Biochemist: The target is a bacterial pyridoxamine 5'-phosphate oxidase N-terminal domain-containing protein.

Target sequence: MVTWKDFAAAAPALAEAGRSLLNQFGVGLAFLATVRKDGAPRLHPVCPVLANDRLFVLITPASPKLHDLQRDGRYALQTFPQPKPGSDEFYLAGKAFLVDEAPARAAVLREAKHMADASEIAFELWIDRVMHTRWENVLTPQMRSLHQTWRAPGGADRASRA

Starting minibinder: GLTPEDADRLFEEAKREAEEEGINPLAAALRFVKRVAKETGDEEVVRRALELGVREARKNYPELTPNILAAFFAAMNPDVDLELLDEVIAEE

Folding the sequences together gives this model.
């Protein structure tokens, strides 16, 4: 798994597509999937924040998603499609990690200032895999999807960076 | 407590604040509703805040469909009554 910054360095065109699609409505919007206590999926819209090449979600303390992510950091994130045929899609999955050091948390809240308040809990989304979906021949009989995938090297592995 | 008329006044103040900060009108509307919903449990005040926020979002971003609007306001207000939100969006 890698940060958004490392992902963007490894796959710059794919990261630019993701940046554009996450923010296509002027504010970040995506569906977030988390793992409930019983292992069942939870799906809910969120406003992800991409700031300084780091990807975050900010979770209100009352939200059940907080407990899901604290217990099991596995997530998937899918962009909300535009209401037109053949809209590009961006998907990513990996693990969410609590931003718990006071200086790091304060920096995240400053970057997300229009969306955040001091009570919210910040998680950084690390990335294991990505898929960008595009379409060809939209509104014709030859319409088809094209998928570009990317997978982080070495799984859990940031040990090679130490 | 806050009244529905207070929400109207607070909304005008929130718009001025957002303009001074350079915050886009959609983000400003979302932030306003979030702040009001944290301040009060009064359903009439929350309904009025949603009406003001949804109306402003639609005014400035007419391409946003009801389901995209619902997703934004639900994302920012996870405890919001979804039936109330649907009613407000349908009316605006």
């Amino acid at each position: 798994m890698v940060t958004w910054k490392d992902f963007a360095a490894a796959a710059p065109a794919l990261a630019e597509a993701g940046r554009s699609l996450l923010n296509q409505f002027g504010v970040g919007l995506a569906f977030l999937a988390t793992v409930r206590k019983d292992g069942a999926p939870r799906l809910h819209p969120v406003c992800p924040v991409l700031a300084n090449d780091r990807l975050f979600v900010l979770i209100t303390p009352a939200s059940p998603k907080l407990h899901d992510l604290q217990r099991d950091g596995r997530y998937a994130l899918q962009t909300f499609p535009q209401p037109k045929p053949g809209s590009d899609e961006f998907y990513l999955a990996g693990k969410a990690f609590l931003v718990d050091e006071a200086p790091a948390r304060a920096a995240v809240l400053r970057e997300a200032k229009h969306m955040a308040d001091a009570s919210e809990i910040a998680f950084e989304l690390w990335i294991d895999r990505v898929m960008h979906t595009r379409w060809e021949n939209v509104l014709t009989p030859q319409m088809r999807s094209l998928h570009q995938t990317w997978r982080a090297p070495g799984g859990a592995d940031r040990a090679s960076r130490a | 407590g806050l009244t529905p008329e207070d929400a109207d006044r607070l909304f005008e103040e929130a718009k001025r604040e957002a303009e001074e900060e350079g915050i886009n009108p959609l983000a400003a509307a979302l932030r306003f509703v979030k702040r009001v919903a944290k301040e009060t449990g009064d359903e009439e005040v929350v309904r009025r805040a949603l009406e003001l926020g949804v109306r402003e979002a639609r005014k400035n971003y007419p391409e946003l469909t009801p389901n995209i609007l619902a997703a934004f306001f639900a994302a920012m207000n996870p405890d919001v009554d979804l039936e109330l939100l649907d009613e407000v969006i349908a009316e605006e």

Structural biologist: Every structure and binding outcome here is a computer prediction, not a measurement.

Biochemist: The first mutant changes the binder's isoleucine 23 to phenylalanine and lysine 34 to isoleucine. Ile23 rests against the target's His114, while Lys34 hydrogen-bonds to its Met115 backbone and salt-bridges its Glu120. Does this do anything to binding?

Structural biologist: Yes, predicted binding weakens sharply, and the binder has no reliable placement. Isoleucine cannot make lysine's polar bonds, though either mutation could be responsible. The starting design remains the incumbent.

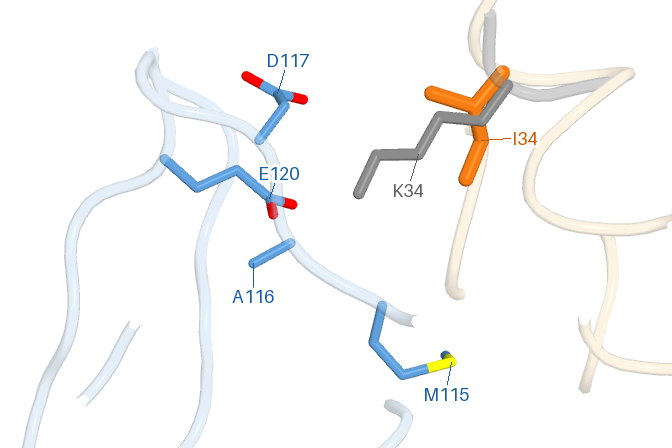
Lysine 34 to isoleucine, overlaid on the earlier pose near the target's Met115 and Glu120, with the old side chain gray, the new orange and target residues blue. These views use one predicted model apiece and draw its polar contacts as dashes; the discussion ignores those that don't recur across predictions.

Biochemist: In helix 2, Lys38 salt-bridges the target's Asp117 and hydrogen-bonds to its Ser119. Is binding diminished with lysine 38 to leucine?

Structural biologist: No, it is predicted to be enhanced, making this the incumbent. Leucine lies against the target's Thr60 and Asp117, and the binder's Leu30 now reaches the target's Val27. Snug packing may outweigh a salt bridge that competes with water.

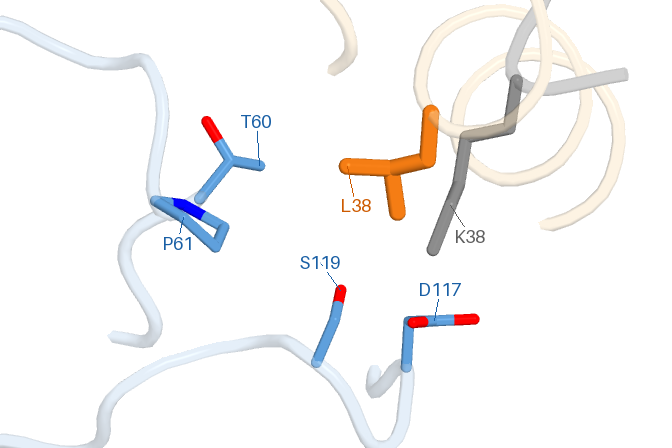
Lysine 38 to leucine, with the target's Thr60, Asp117 and Ser119.

Biochemist: Arg31, on the same helix, hydrogen-bonds to the target's Lys113 backbone and touches its His114. Does arginine 31 to asparagine make a weaker binder?

Structural biologist: No, predicted binding is essentially unchanged, so the incumbent stays. Asparagine still touches the target's His114 and bonds to that residue's backbone instead, apparently an even trade.

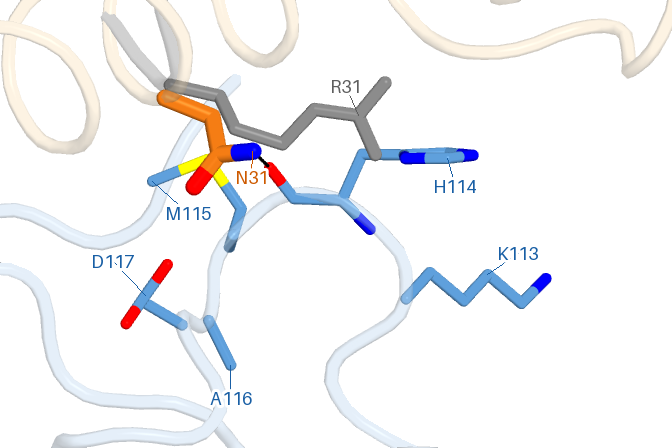
Arginine 31 to asparagine, with the target's Lys113 and His114.

Biochemist: The binder's loop residue Leu64 leans on the target's Phe25. Would leucine 64 to tyrosine strengthen the grip?

Structural biologist: No, the modelled grip weakens. Tyrosine keeps that contact and adds a hydrogen bond to the same residue's backbone, so the contacts don't explain the loss. Perhaps a ring fits less comfortably here.

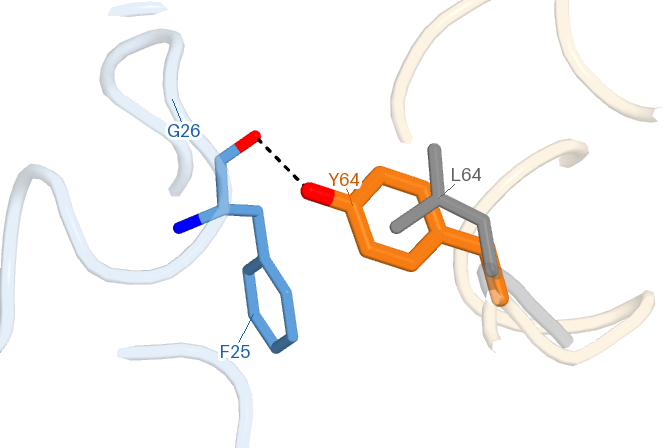
Leucine 64 to tyrosine, with the target's Phe25 and Gly26.

Biochemist: Ala74 in helix 4 grazes the target's His44, and Pro78 in the following loop skims its His44, Thr60, Ser63 and Lys65. Do alanine 74 to asparagine and proline 78 to asparagine affect binding?

Structural biologist: Yes, predicted binding falls steeply. Yet Asn74 hydrogen-bonds to the target's His44 and touches its Pro45, while Asn78 bonds to its Lys65. Those bonds may not repay the cost of shedding water, or the loop may need proline's rigidity.

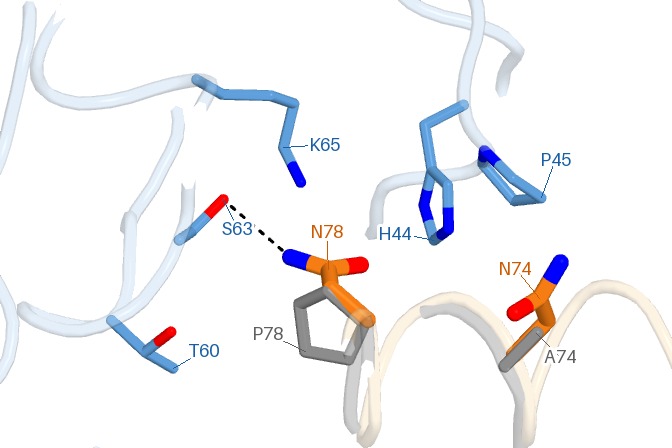
Proline 78 to asparagine and alanine 74 to asparagine, with the target's His44, Pro45 and Lys65.

Biochemist: Take arginine 31 to lysine with leucine 38 to serine. The old residues meet the target's Lys113 and His114, and its Thr60 and Asp117, respectively. Is binding diminished?

Structural biologist: Yes, in the model. Lys31 preserves arginine's contacts, but Ser38 finds no lasting partner, and the binder's Leu30 and Lys34 both lose contacts. I suspect serine is too small, though neither mutation is tested alone.

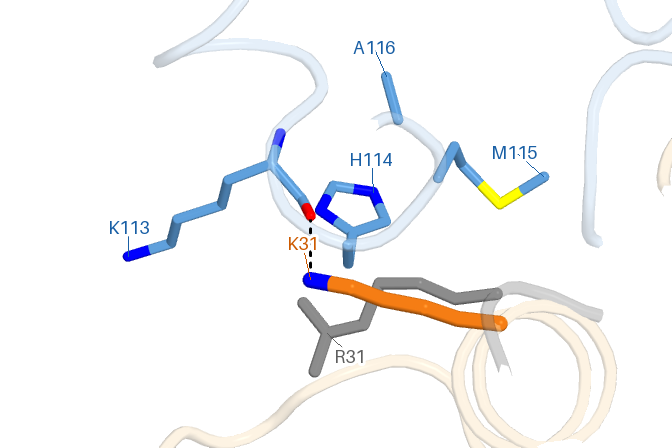
Arginine 31 to lysine, with the target's Lys113 and His114.

Biochemist: Ile23 touches the target's His114, and Ile68 in helix 4 nestles among its Phe25, Phe80 and Pro83. Do isoleucine 23 to asparagine and isoleucine 68 to asparagine make a weaker binder?

Structural biologist: Yes, far weaker by prediction, with no trustworthy bound arrangement. A polar amide probably suits that greasy patch poorly, but position 23 may contribute too.

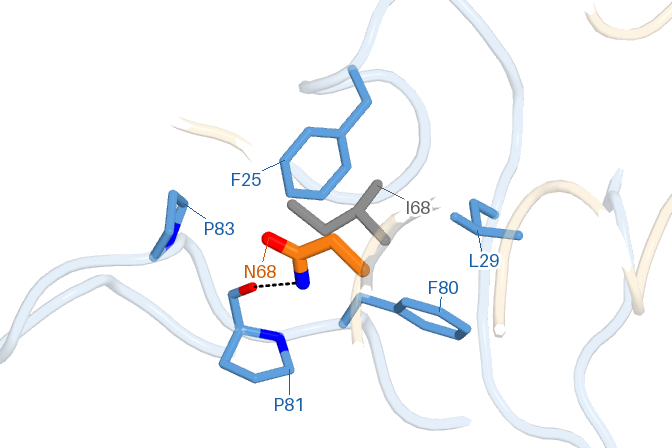
Isoleucine 68 to asparagine, with the target's Phe25, Phe80 and Pro83.

Biochemist: The binder's loop residue Asn24 only brushes the target's Gly26 and Val27. Would asparagine 24 to aspartate tighten the hold?

Structural biologist: No, the predicted hold loosens. Aspartate makes no consistent contact. So little is lost that the cause is unclear, though a negative charge may be unwelcome beside this uncharged loop.

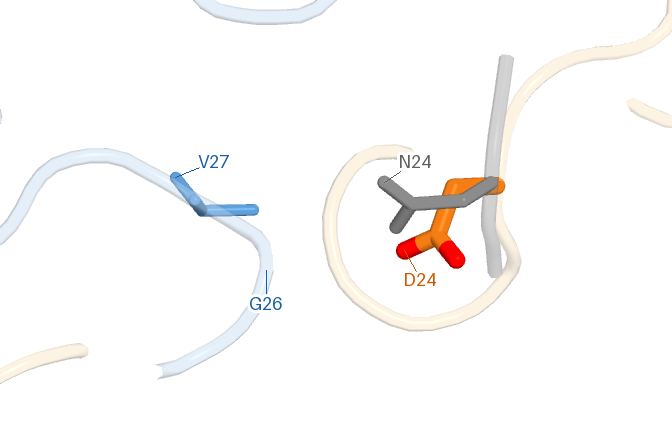
Asparagine 24 to aspartate, with the target's Gly26 and Val27.

Biochemist: Ala71 in helix 4 sits against the target's Leu29, Pro45 and Phe80. Does alanine 71 to valine do anything?

Structural biologist: Yes, it weakens computed binding. Valine keeps the same neighbours, but the binder's Leu30 loses the target's Met115. The branched side chain probably crowds a tight spot and nudges the binder outward.

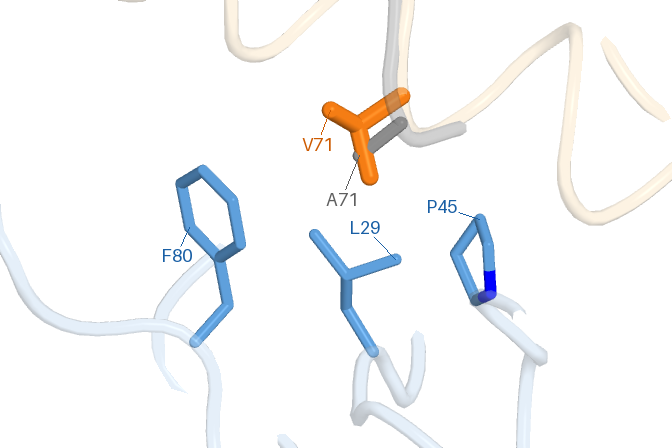
Alanine 71 to valine, with the target's Leu29, Pro45 and Phe80.

Biochemist: Now arginine 31 to phenylalanine with asparagine 67 to tyrosine. Arg31 engages the target's Lys113 and His114, and Asn67 in helix 4 touches its Phe80. Is binding diminished?

Structural biologist: No, the prediction improves, and this becomes the incumbent. Phe31 gives up the hydrogen bond but spreads across the target's His114, Met115, Ala116 and Asp117, while Tyr67 stays against its Phe80. Broad rings plausibly bury more surface, though the credit cannot be divided.

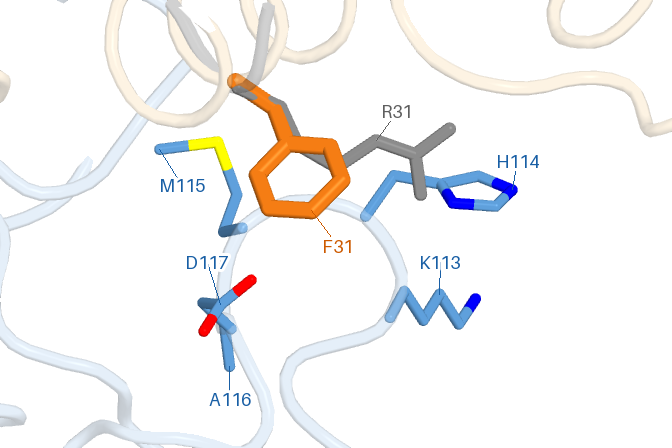
Arginine 31 to phenylalanine, with the target's Lys113 through Asp117.

Biochemist: Lys34 bonds to the target's Met115 and Glu120, and Ala75 in helix 4 meets its Pro45 and Val46. Do lysine 34 to glutamine and alanine 75 to serine weaken the binder?

Structural biologist: Yes, drastically in the model, which settles on no dependable complex. Glutamine cannot form a salt bridge, and serine brings a hydroxyl to a nonpolar surface. Either could be costly.

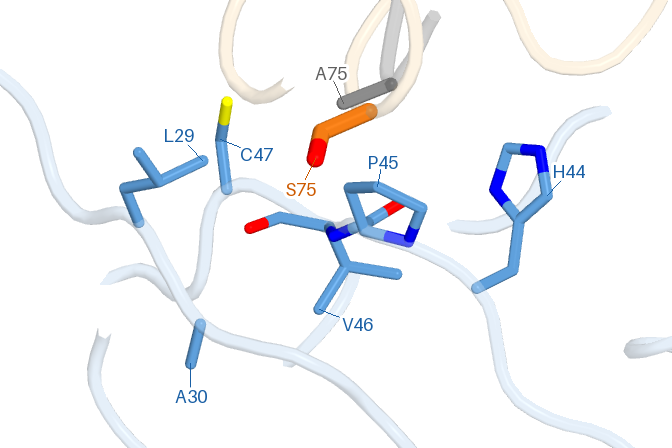
Alanine 75 to serine, overlaid on the earlier pose near the target's Pro45 and Val46.

Biochemist: Leu26 in helix 2 contacts the target's Val27, while Pro78 lightly touches its His44, Thr60 and Lys65. Would leucine 26 to lysine with proline 78 to threonine strengthen the grip?

Structural biologist: No, the predicted grip is much weaker and the binder's position uncertain. A charge beside valine could be unfavorable, and replacing proline may again slacken the loop.

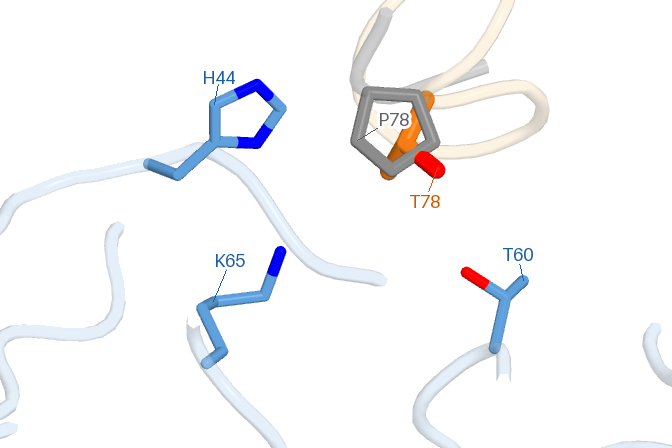
Proline 78 to threonine, with the target's His44, Thr60 and Lys65.

Biochemist: Phe31 covers the target's His114 through Asp117, and Ala75 its Pro45 and Val46. Does phenylalanine 31 to glutamine with alanine 75 to serine change binding?

Structural biologist: Yes, predicted binding drops a long way. Gln31 bonds to the target's Lys113 backbone but keeps only His114 of the ring's partners. Ser75 retains alanine's neighbours. Lost coverage and a buried hydroxyl are both plausible causes.

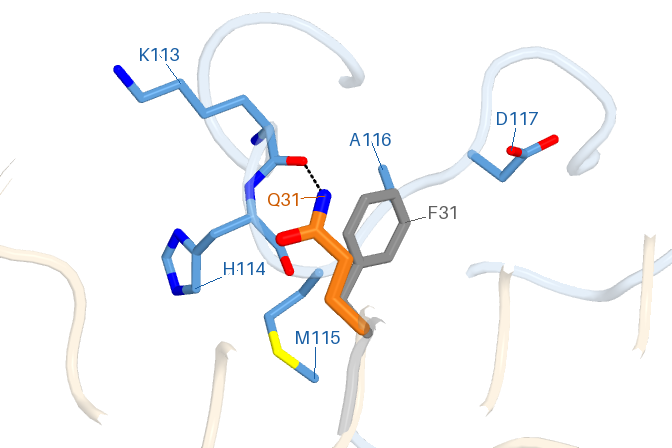
Phenylalanine 31 to glutamine, with the target's Lys113 through Asp117.

Biochemist: Consider isoleucine 68 to leucine, also with alanine 75 to serine. Ile68 now touches the target's Phe25, Leu29 and Phe80, and Ala75 its Pro45 and Val46. Is binding diminished?

Structural biologist: Yes, greatly, by prediction. Leu68 misses the target's Leu29, and the binder's Ala71 loses the target's Pro45, though Ser75 holds its contacts. Every mutant carrying Ser75 fares badly, which casts suspicion on it, but it never appears alone.

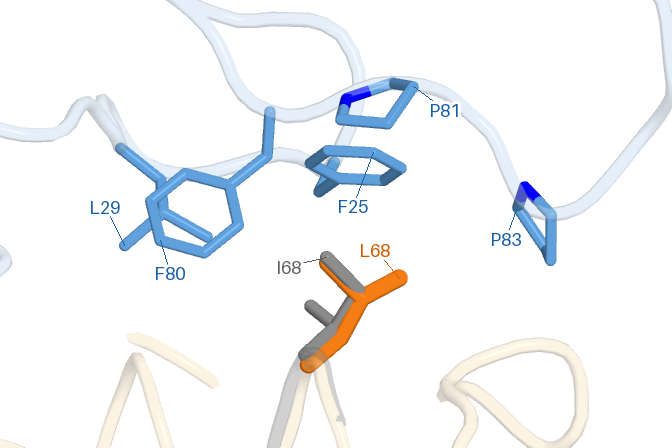
Isoleucine 68 to leucine, with the target's Phe25, Leu29 and Phe80.

Biochemist: The binder's loop residue Thr65 touches the target's Pro83, and Phe72 in helix 4 sits among its Phe25, Val27, Leu29 and Cys47. Do threonine 65 to serine and phenylalanine 72 to serine make a weaker binder?

Structural biologist: Yes, a much weaker one in the model. Ser65 hardly reaches the target's Pro83, Ser72 just skims its Leu29 and Cys47, and helix 2 loses contacts too. Removing the ring probably leaves a hydrophobic hollow unfilled, although the mutations are not separated.

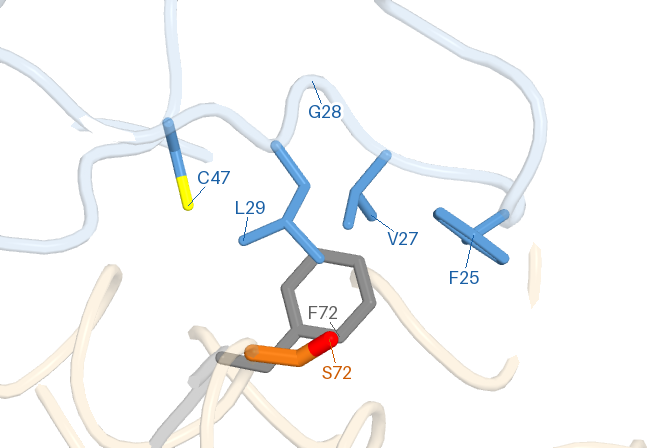
Phenylalanine 72 to serine, with the target's Phe25, Val27, Leu29 and Cys47.

Biochemist: With Thr65 against the target's Pro83 and Ala74 grazing its His44, would threonine 65 to proline plus alanine 74 to tryptophan strengthen the grip?

Structural biologist: Yes, predicted binding strengthens, giving a new incumbent. Pro65 keeps threonine's contact. Trp74 lies against the target's His44 and Pro45 and hydrogen-bonds to that histidine, while the binder's Tyr67 gains a bond to the target's Pro81 backbone. Tryptophan may fill spare room and proline may stiffen the loop; either or both could help.

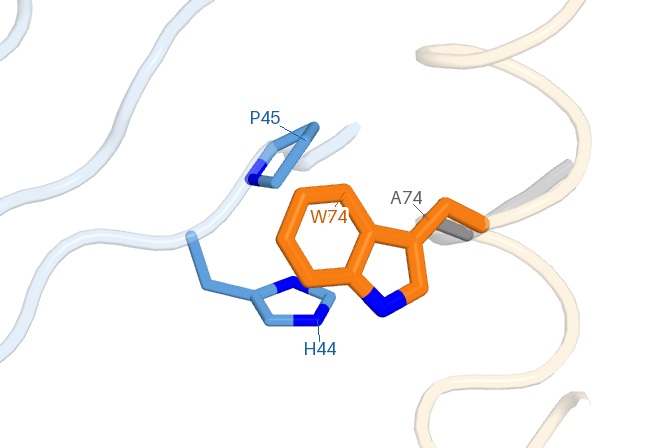
Alanine 74 to tryptophan, with the target's His44 and Pro45.

Biochemist: Ile23 touches the target's His114, and Ala27 in helix 2 its Met115. Do isoleucine 23 to histidine and alanine 27 to asparagine affect binding?

Structural biologist: Yes, computed binding weakens. Both contacts survive and His23 adds a hydrogen bond to the target's His114, so contacts alone offer no explanation. Partly burying polar groups may be the cost.

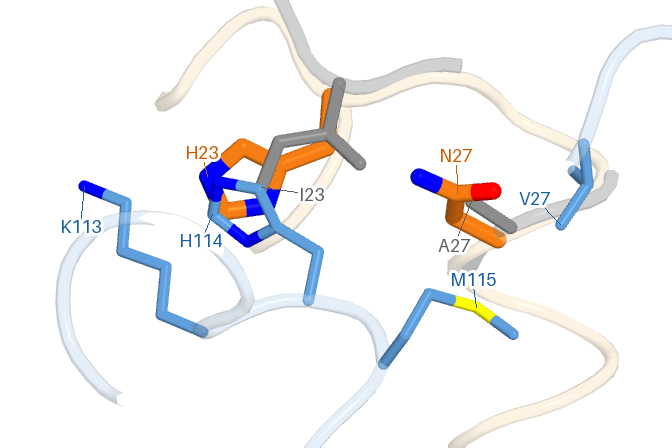
Alanine 27 to asparagine and isoleucine 23 to histidine, with the target's His114 and Met115.

Biochemist: Leu38 rests on the target's Asp117, and Leu64 on its Phe25. Is binding diminished with leucine 38 to lysine and leucine 64 to phenylalanine?

Structural biologist: Yes, the model has it diminished. Lys38 recovers its bonds to the target's Asp117 and Ser119, and Phe64 still meets its Phe25, but the binder's Leu30 and Lys34 lose contacts. This fits the earlier single mutants, which favor leucine at both positions.

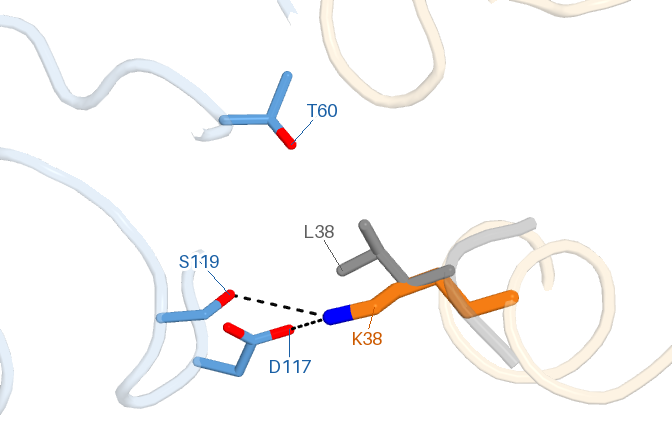
Leucine 38 to lysine, with the target's Thr60, Asp117 and Ser119.

Biochemist: Which design comes out best overall?

Structural biologist: The incumbent carrying Phe31, Leu38, Pro65, Tyr67 and Trp74. It is predicted to bind far better than the start, with a confidently modelled interface.

Its sequence is: GLTPEDADRLFEEAKREAEEEGINPLAAALFFVKRVALETGDEEVVRRALELGVREARKNYPELPPYILAAFFWAMNPDVDLELLDEVIAEE

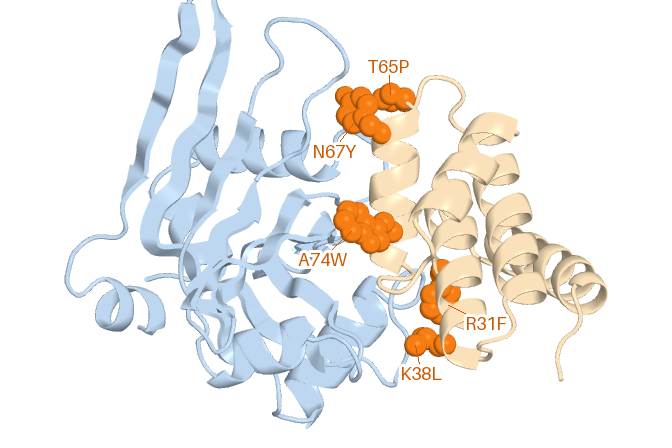
The final complex, with the target pale blue, the binder pale orange and side chains that differ from the start as orange spheres.

Biochemist: So what does this target want from a binder?

Structural biologist: The predictions favor close, largely nonpolar packing from two helices. On helix 4, the binder's Ile68 and Phe72 fill the patch around the target's Phe25 and Leu29, while small alanines at 71 and probably 75 fit against its Pro45. Binder rings at 67 and 74 flank them.

On helix 2, the predictions favor leucine at 38, a broad ring at 31 over the target's His114 through Asp117, and Lys34 bonding to its Met115 and Glu120. The binder's Ile23, Leu26, Leu64 and Pro78 seem worth keeping. Much of this rests on paired mutations, so individual roles remain inferences.

The predictions disfavor extra bulk at binder positions 64 and 71, a negative charge at 24, and polar replacements at nonpolar contacts, even when they add a hydrogen bond.